Tuning a minibinder against phosphoheptose isomerase

Phosphoheptose isomerase is a bacterial enzyme that prepares a seven-carbon sugar for lipopolysaccharide synthesis. The site here is a helical stretch near its N-terminus, plus neighbouring loops.

Target sequence: MIEKVQKQLQESINVKIAALSLAEKVASASQLIIQALSHGGTAFFLGNGGSAADAQHLAAELVGRFEKNRKALRAVALTTNPSTITALANDYGYENIFLRQLQALAAPGDIVIGISTGGASPNVVKALTWAKEKGIETIAMTGENGGDLARIASLLLTAPSSHTPRIQELHITWGHIICGLIEEALCSNG

Starting 64-residue binder: SNGPATKAERERVKSKLLRMARAAGNDLIVYLVRSFFEMAAEKGYSQSRVEHYEEGVKIILANQ

Backbone model:
Amino acid sequence: MIEKVQKQLQESINVKIAALSLAEKVASASQLIIQALSHGGTAFFLGNGGSAADAQHLAAELVGRFEKNRKALRAVALTTNPSTITALANDYGYENIFLRQLQALAAPGDIVIGISTGGASPNVVKALTWAKEKGIETIAMTGENGGDLARIASLLLTAPSSHTPRIQELHITWGHIICGLIEEALCSNG
Amino acid sequence: SNGPATKAERERVKSKLLRMARAAGNDLIVYLVRSFFEMAAEKGYSQSRVEHYEEGVKIILANQ
């Protein structure tokens, strides 16, 4: 049991070592979000399962605060209203649960962050495809094989792993890095 | 979507990184490099993942 714990921690460390090579891409993703927010746009977060938890976690860091006491930032997770999600799934199909919310709320100048460890979640793919067609910036966070999202997103962050828990660990790590960079760029400490 | 790294490529990169880490006196990196390449062989890590890892190790050793 102890050895299995150690091996998984070592794997996690080695994923982050590989991810050092991706620092410039994470900085670029941060700049896209900063630009949207600085011009009055909204950042929309979406994903399924553990990535749904990541989506609402990151929106909360921006609406509330992360490390600076500062004004609220425009961020919305599309994973938090079960009445909306169940109605859309029932009436339009589960693949449309994020798309329909974006159609109601998003416009050019906004940005959409789709989180999918496999890169092929149909409801994420469909939502980001629509956003791209409307000229809305898109970021996808995926595993190492980008999947369908590789062809769709304006910027793709590929965690260097195919092991879902390691991918999700890095996605939230990147999310926190991004939140810190956003606060640094847009907010004076107050 | 790079395919699996070949055995020859894994051994070439492993040997290179071990030499660099030992020359730097970084025993932690020696240990982690061995761990990475054991799993790379076991799980069939992609060529792209090996390349990202190599670059990451070089960044660490350069900033040491």
């Amino acid at each position: 049991m102890i050895e299995k714990v150690q091996k998984q921690l070592q794997e996690s460390i080695n994923v982050k070592i590989a991810a050092l090579s991706l620092a410039e891409k994470v900085a670029s993703a941060s700049q896209l979000i900063i630009q949207a927010l600085s011009h009055g746009g909204t950042a929309f977060f979406l994903g399924n399962g553990g990535s749904a938890a990541d989506a609402q976690h990151l929106a909360a860091e921006l609406v509330g605060r992360f490390e600076k006491n500062r004004k609220a930032l425009r961020a919305v997770a599309l994973t938090t209203n079960p009445s909306t999600i169940t109605a859309l799934a029932n009436d339009y199909g589960y693949e449309n649960i994020f798309l329909r919310q974006l159609q109601a709320l998003a416009a050019p100048g906004d940005i959409v962050i789709g989180i999918s460890t496999g890169g092929a979640s149909p409801n994420v793919v469909k939502a980001l495809t629509w956003a791209k067609e409307k000229g809305i910036e898109t970021i996808a966070m995926t595993g190492e094989n980008g999947g369908d999202l590789a062809r769709i997103a304006s910027l793709l962050l590929t965690a260097p792993s195919s092991h879902t828990p390691r991918i999700q660990e890095l996605h939230i790590t990147w999310g926190h890095i991004i939140c810190g960079l956003i606060e640094e760029a847009l907010c004076s400490n107050g | 979507s790079n395919g699996p790294a070949t055995k020859a490529e894994r051994e070439r990169v492993k040997s290179k990184l071990l030499r660099m880490a030992r020359a730097a006196g970084n025993d932690l990196i020696v240990y982690l490099v061995r761990s990475f390449f054991e799993m790379a062989a076991e799980k069939g890590y992609s060529q792209s993942r090996v390349e990202h890892y190599e670059e990451g190790v070089k960044i660490i050793l350069a900033n040491q």

The binder's second helix meets target residues Q10 to N14, while its third runs from N14 to L22 and reaches the loops at E144 and P160 to S162. All structures and binding changes here are computed, not measured. Each trial makes two replacements in the running best, initially the starting binder, and is compared with it. Replaced residues are always the binder's, and the partners they touch are the target's.

Is binding lost with F36→Y + R49→K? F36 rests on target N14, while R49 forms a salt bridge with E144, lies against P160 and S161, and hydrogen-bonds to S162. Yes, predicted binding declines sharply. The variant cannot be placed reliably, so neither the added hydroxyl nor the shorter lysine can be singled out.

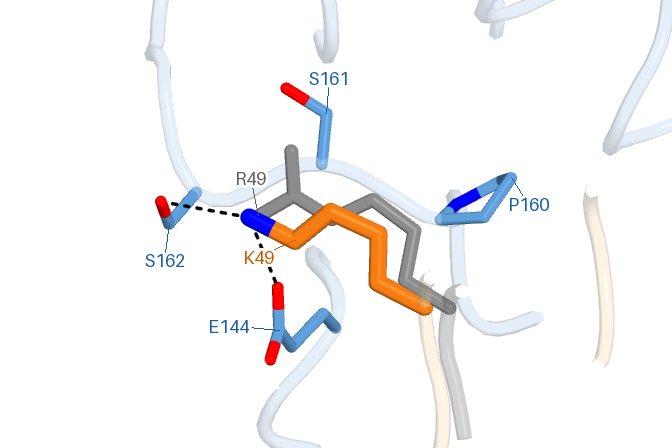
R49→K near target E144 and P160 to S162, with the old side chain gray, the new one orange and target residues blue. In every panel, a dashed line is a polar contact in that particular model; the text counts only contacts that most of the models share.

Does L32→I + I59→M hurt binding? L32 touches target I13 and makes a backbone hydrogen bond with N14, and I59 touches L20. Yes, it hurts predicted binding. I32 adds packing against Q10 and N14, and M59 still reaches L20, so the contacts leave the decline unexplained.

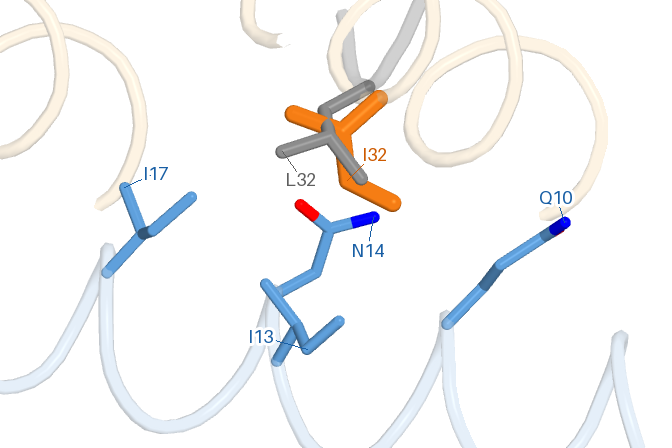
L32→I beside target Q10, I13, N14 and I17.

Does L32→F + H52→R grip the target more tightly? L32 sits against target I13, while H52 covers A18 and L22 and hydrogen-bonds to S21. Seemingly not; the modelled grip stays similar. F32 spreads onto Q10 and N14, and binder S35 gains a hydrogen bond to N14. R52 gives up A18 but keeps L22 and the S21 bond, so gains and losses may balance.

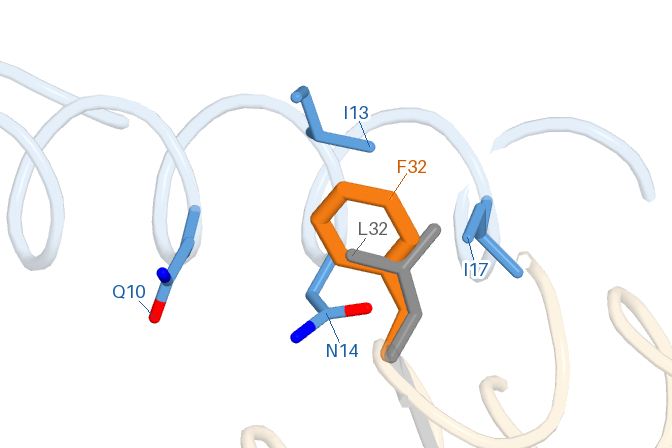
L32→F beside target Q10, I13, N14 and I17.

Does F36→Y + Y53→L enhance affinity, reduce it or leave it alone? Both original rings lie on target N14, and Y53 also hydrogen-bonds to it and covers I17 and A18. Predicted affinity drops steeply, and no dependable arrangement emerges. Leucine may be a poor substitute for a flat ring, but Y36 has now appeared in two such collapses and could be responsible.

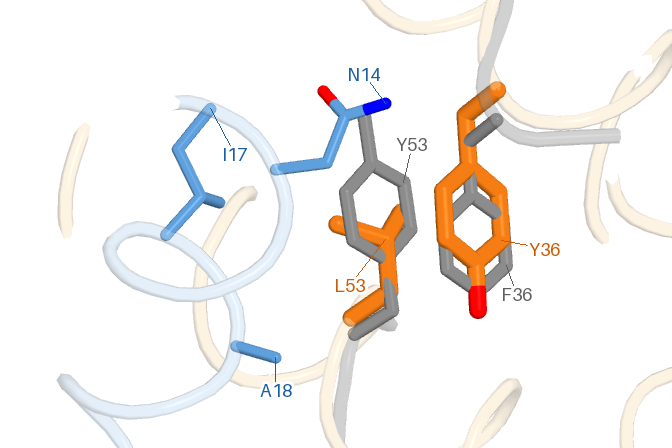
Y53→L + F36→Y near target N14, I17 and A18.

Is binding lost with H52→I + G56→V? H52 hydrogen-bonds to target S21, and G56 just grazes I17 and L20. Yes, computed binding falls heavily, leaving the binder's position uncertain. Isoleucine's side chain cannot make that bond, and valine may crowd a spot where glycine lets the helices approach closely.

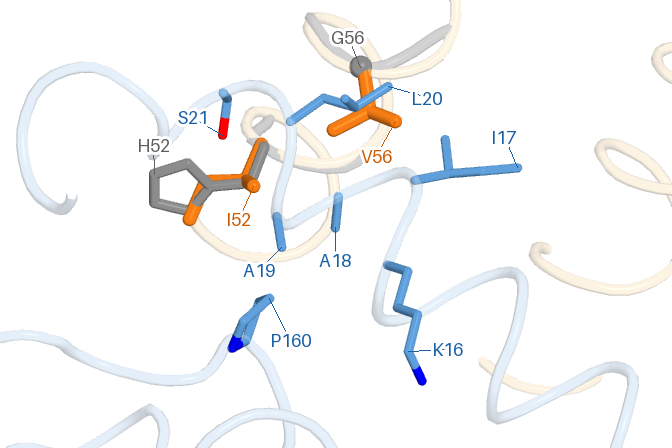
H52→I + G56→V laid onto the earlier design's pose, near target I17, A18, L20 and S21.

Does Y31→L + R49→K hurt binding? Y31 packs against target Q10 and hydrogen-bonds to it, and R49 spans the two loops. Yes, predicted binding suffers. L31 has no lasting partner, and K49 only brushes V15, E144, P160 and S161. Both losses probably matter, and keeping the positive charge does not preserve arginine's contacts.

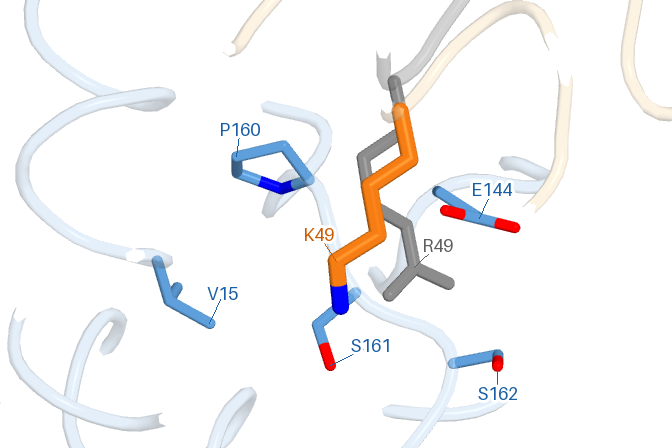
R49→K near target V15, E144 and P160 to S162.

Does L32→R + R49→A hold on more tightly? L32 touches target I13 and N14, and R49 reaches E144 and P160 to S162. Seemingly not; the modelled grip loosens greatly. R32 keeps leucine's contacts, but A49 reaches only P160, and binder Y31 and S35 lose their hydrogen bonds to Q10. New contacts from binder E42 to K7, and binder K43 to S162 and H163, apparently cannot compensate.

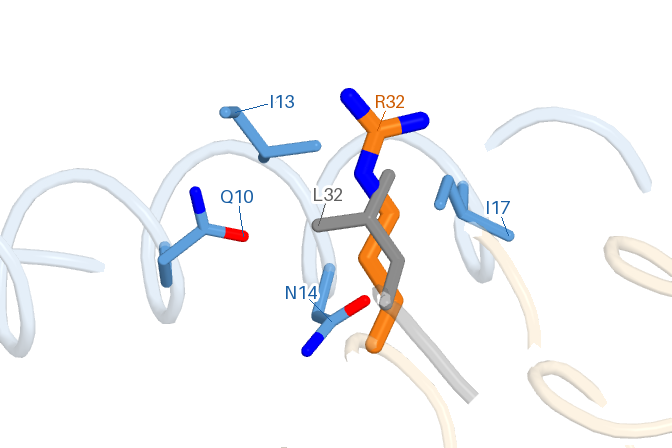
L32→R beside target Q10, I13, N14 and I17.

Which way does L32→A + E55→N move affinity? L32 leans on target I13, and E55 on S21. Predicted affinity hardly moves. A32 keeps only the backbone bond to N14, N55 skims S21, and binder Y31 and S35 again lose their Q10 bonds, though S35 now packs there. These lost contacts appear dispensable.

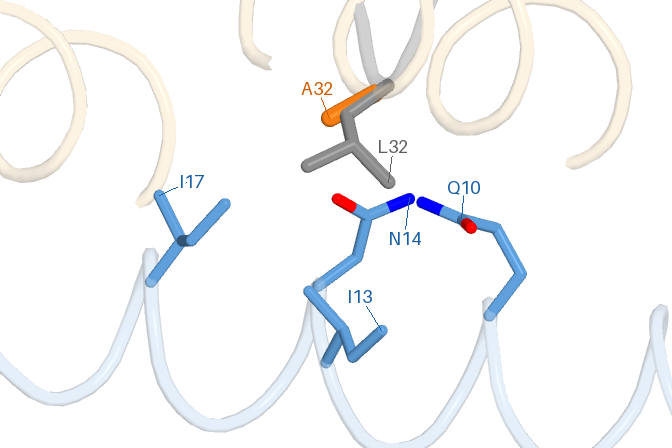
L32→A beside target Q10, I13, N14 and I17.

Is binding lost with L32→Y + R49→K? The leucine meets target I13 and N14, and the arginine meets both loops. Yes, predicted binding declines. Y32 adds packing on Q10 and N14, and binder M39 and E42 reach K7, but binder S35 loses its Q10 bond. K49 holds only P160, by packing and a bond to its backbone, and this narrower footprint is a likely cost.

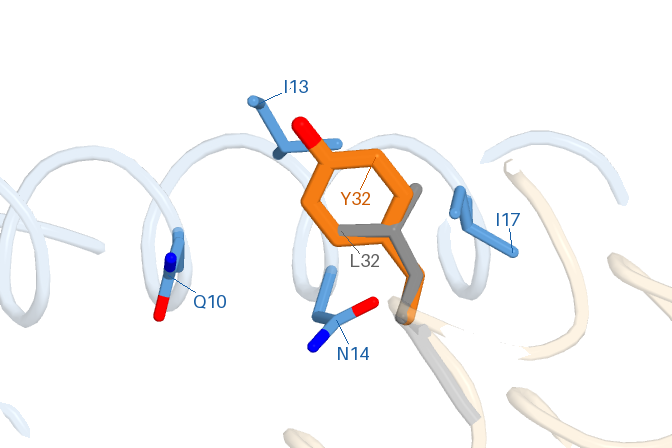
L32→Y beside target Q10, I13, N14 and I17.

Does L32→A + Y53→F hurt binding? L32 contacts target I13 and N14, while Y53 covers N14, I17 and A18 and hydrogen-bonds to N14. No, it helps predicted binding, and this becomes the running best. A32 touches only lightly, and F53 stays on N14 and I17. Binder Y31 and S35 lose their Q10 bonds, S35 bonds to N14 instead, and binder H52 gains P160. Since A32 appeared earlier without benefit, removing the hydroxyl may be what lets the interface settle, though it is never tested alone.

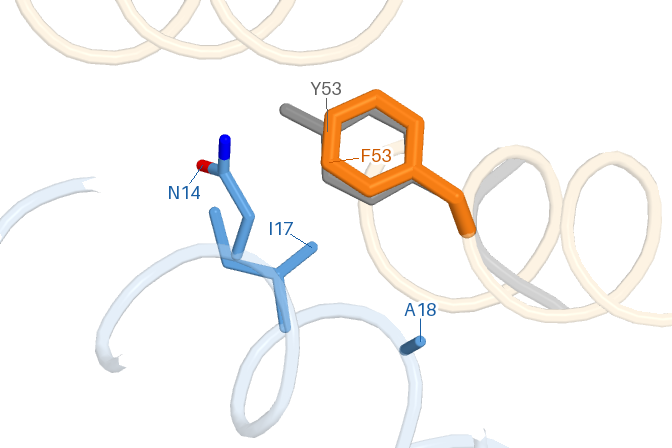
Y53→F near target N14, I17 and A18.

Does A32→S + F36→W grip more tightly? A32 grazes target Q10, N14 and I17, and F36 lies on N14. Seemingly not; the modelled grip loosens. S32 hydrogen-bonds to Q10, W36 stays on N14, and binder F53 gains A18. However, binder R49 and H52 both leave P160, and H52 also leaves A18, perhaps because the larger ring shifts the binder.

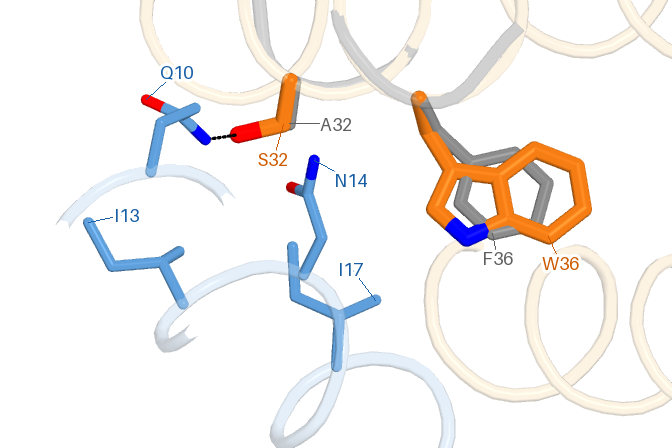
A32→S + F36→W near target Q10, I13, N14 and I17.

Does Q47→E + R49→M raise affinity, lower it or neither? Q47 has no regular partner, while R49 makes the salt bridge to target E144 and the hydrogen bond to S162. Predicted affinity rises, and this becomes the running best. E47 also stays clear of the target, while M49 packs across E144, P160 and S161. A long, flexible side chain seems able to cover these loops without a charge, although E47 could contribute indirectly.

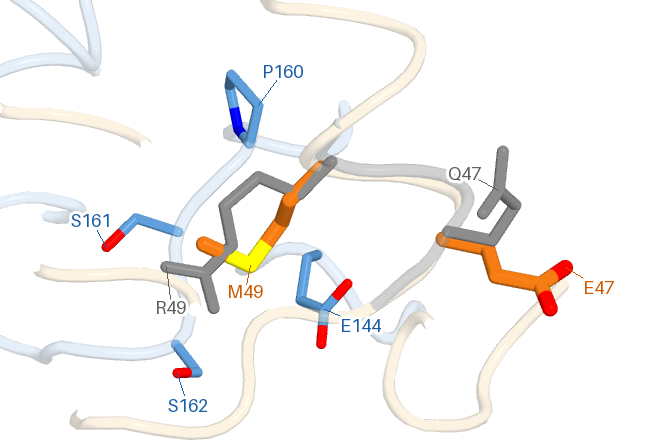
R49→M + Q47→E near target E144 and P160 to S162.

Is binding lost with A32→F + M49→L? A32 makes only glancing contact, and M49 spans target E144, P160 and S161. Yes, computed binding declines sharply. F32 presses on Q10, I13 and I17, and binder M39 gains Q10, but L49 retains only P160. Phenylalanine at 32 was tolerated in an earlier pairing, so leucine's shorter reach is the likelier cause.

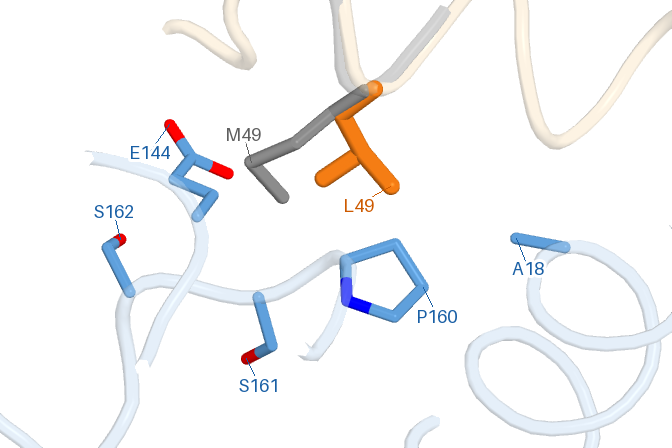
M49→L near target A18, E144 and P160 to S162.

Does L28→E + M49→Y hurt binding? L28 has no consistent contact, and M49 lies across both target loops. No, predicted binding is essentially unchanged, and the running best stays. E28 finds no partner, while Y49 trades E144 for A18 and keeps P160 and S161, and binder N2 hydrogen-bonds to target N145. The ring seems to offer comparable coverage.

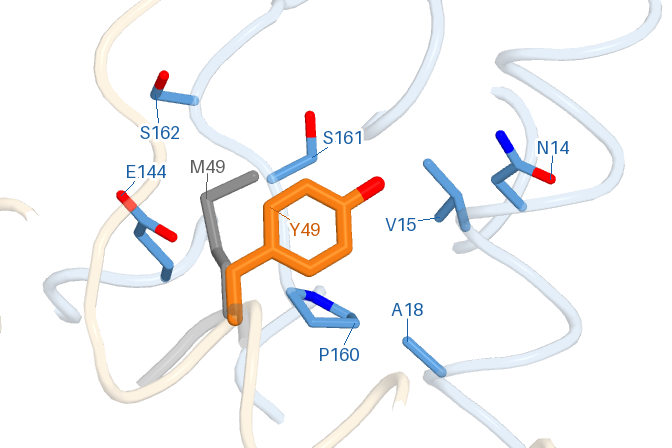
M49→Y near target A18, E144, P160 and S161.

Does M39→I + E42→Q hold on more tightly? In the running best, M39 packs on target K7 and E11, and E42 forms a salt bridge with K7. Seemingly not; the modelled grip weakens. Neither new residue keeps steady contact, probably because isoleucine lacks the reach and glutamine the negative charge.

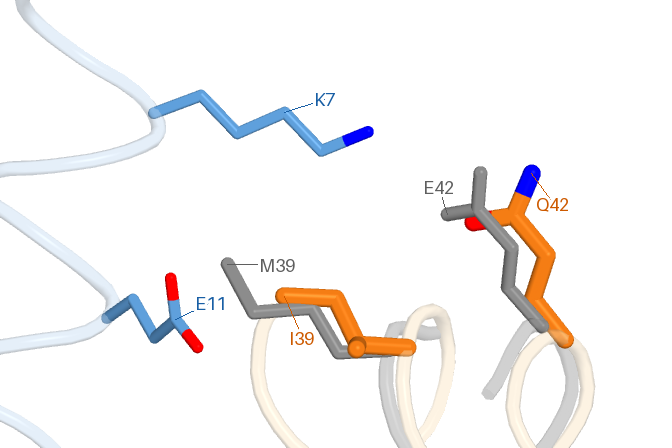
M39→I + E42→Q near target K7 and E11.

What does S48→A + I60→N do to affinity? S48 brushes target E144, and I60 packs against I17 and L20. It reduces predicted affinity. A48 loses its faint contact, and N60 only skims L20. Putting a polar amide against that hydrophobic patch is probably the greater cost.

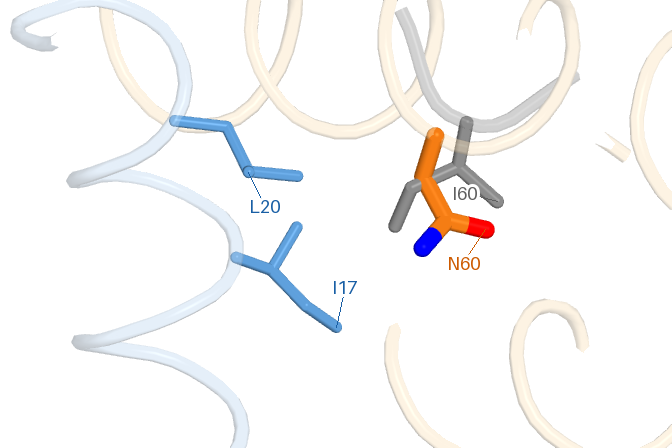
I60→N near target I17 and L20.

Is binding lost with A32→I + M49→Y? A32 sits lightly by target Q10, N14 and I17, and M49 covers E144, P160 and S161. Yes, predicted binding falls steeply. I32 packs on I17, and Y49 holds A18 and P160 but not S161. The bond from binder N2 to N145 returns, but binder Y31 leaves Q10 and binder S35 loses its N14 bond. Y49 was tolerated alongside A32 and E28, so the branched isoleucine may be displacing the second helix.

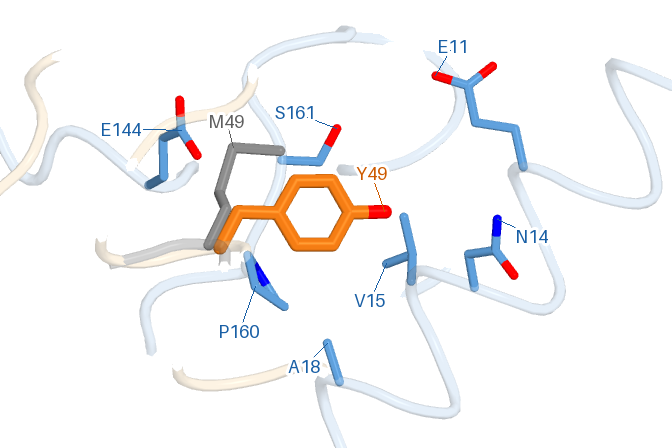
M49→Y near target A18, E144, P160 and S161.

Does S46→K + F53→A hurt binding? S46, in a binder loop, hydrogen-bonds to target E144, and F53 covers N14 and I17. Yes, it hurts predicted binding badly, and no trustworthy placement remains. Alanine probably leaves a gap at the centre of the interface, though the lysine may contribute.

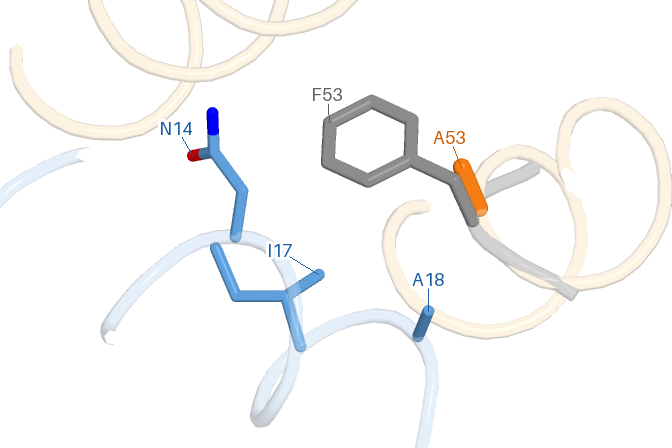
F53→A near target N14, I17 and A18.

The best design overall carries L32→A + Q47→E + R49→M + Y53→F. Its predicted binding is far better than the starting binder's, and its interface is modelled with confidence.

Final binder: SNGPATKAERERVKSKLLRMARAAGNDLIVYAVRSFFEMAAEKGYSESMVEHFEEGVKIILANQ

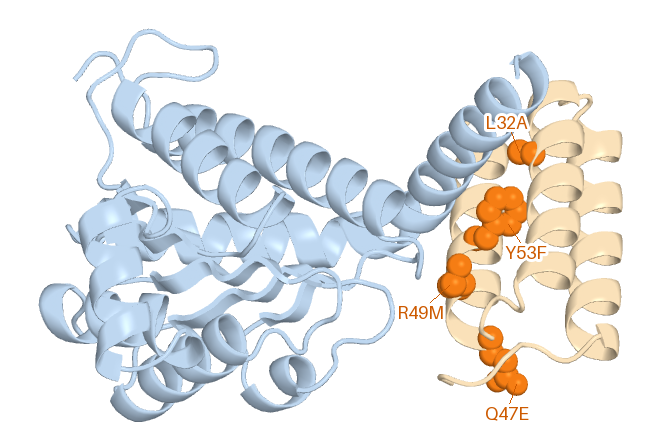
The final complex, with the target pale blue, the binder pale orange and the side chains that differ from the start as orange spheres.

The predictions favor a binder that covers target N14 and I17 with phenylalanines at 36 and 53, and meets I17 and L20 with hydrophobic residues, here I59 and I60. Binder position 52 suits a side chain that can hydrogen-bond to target S21. Position 49 suits one long enough to cover both P160 and S161, with methionine in the best design and no salt bridge required. At the edges, binder Y31 rests on target Q10, S35 bonds to N14, S46 bonds to E144, and the long M39 and acidic E42 engage K7.

Because replacements come in pairs, the cautions are inferences. The predictions favor keeping binder positions 32 and 56 small, and avoiding lysine, leucine or alanine at 49, tyrosine or tryptophan at 36, loss of the ring at 53, and a polar residue at 60.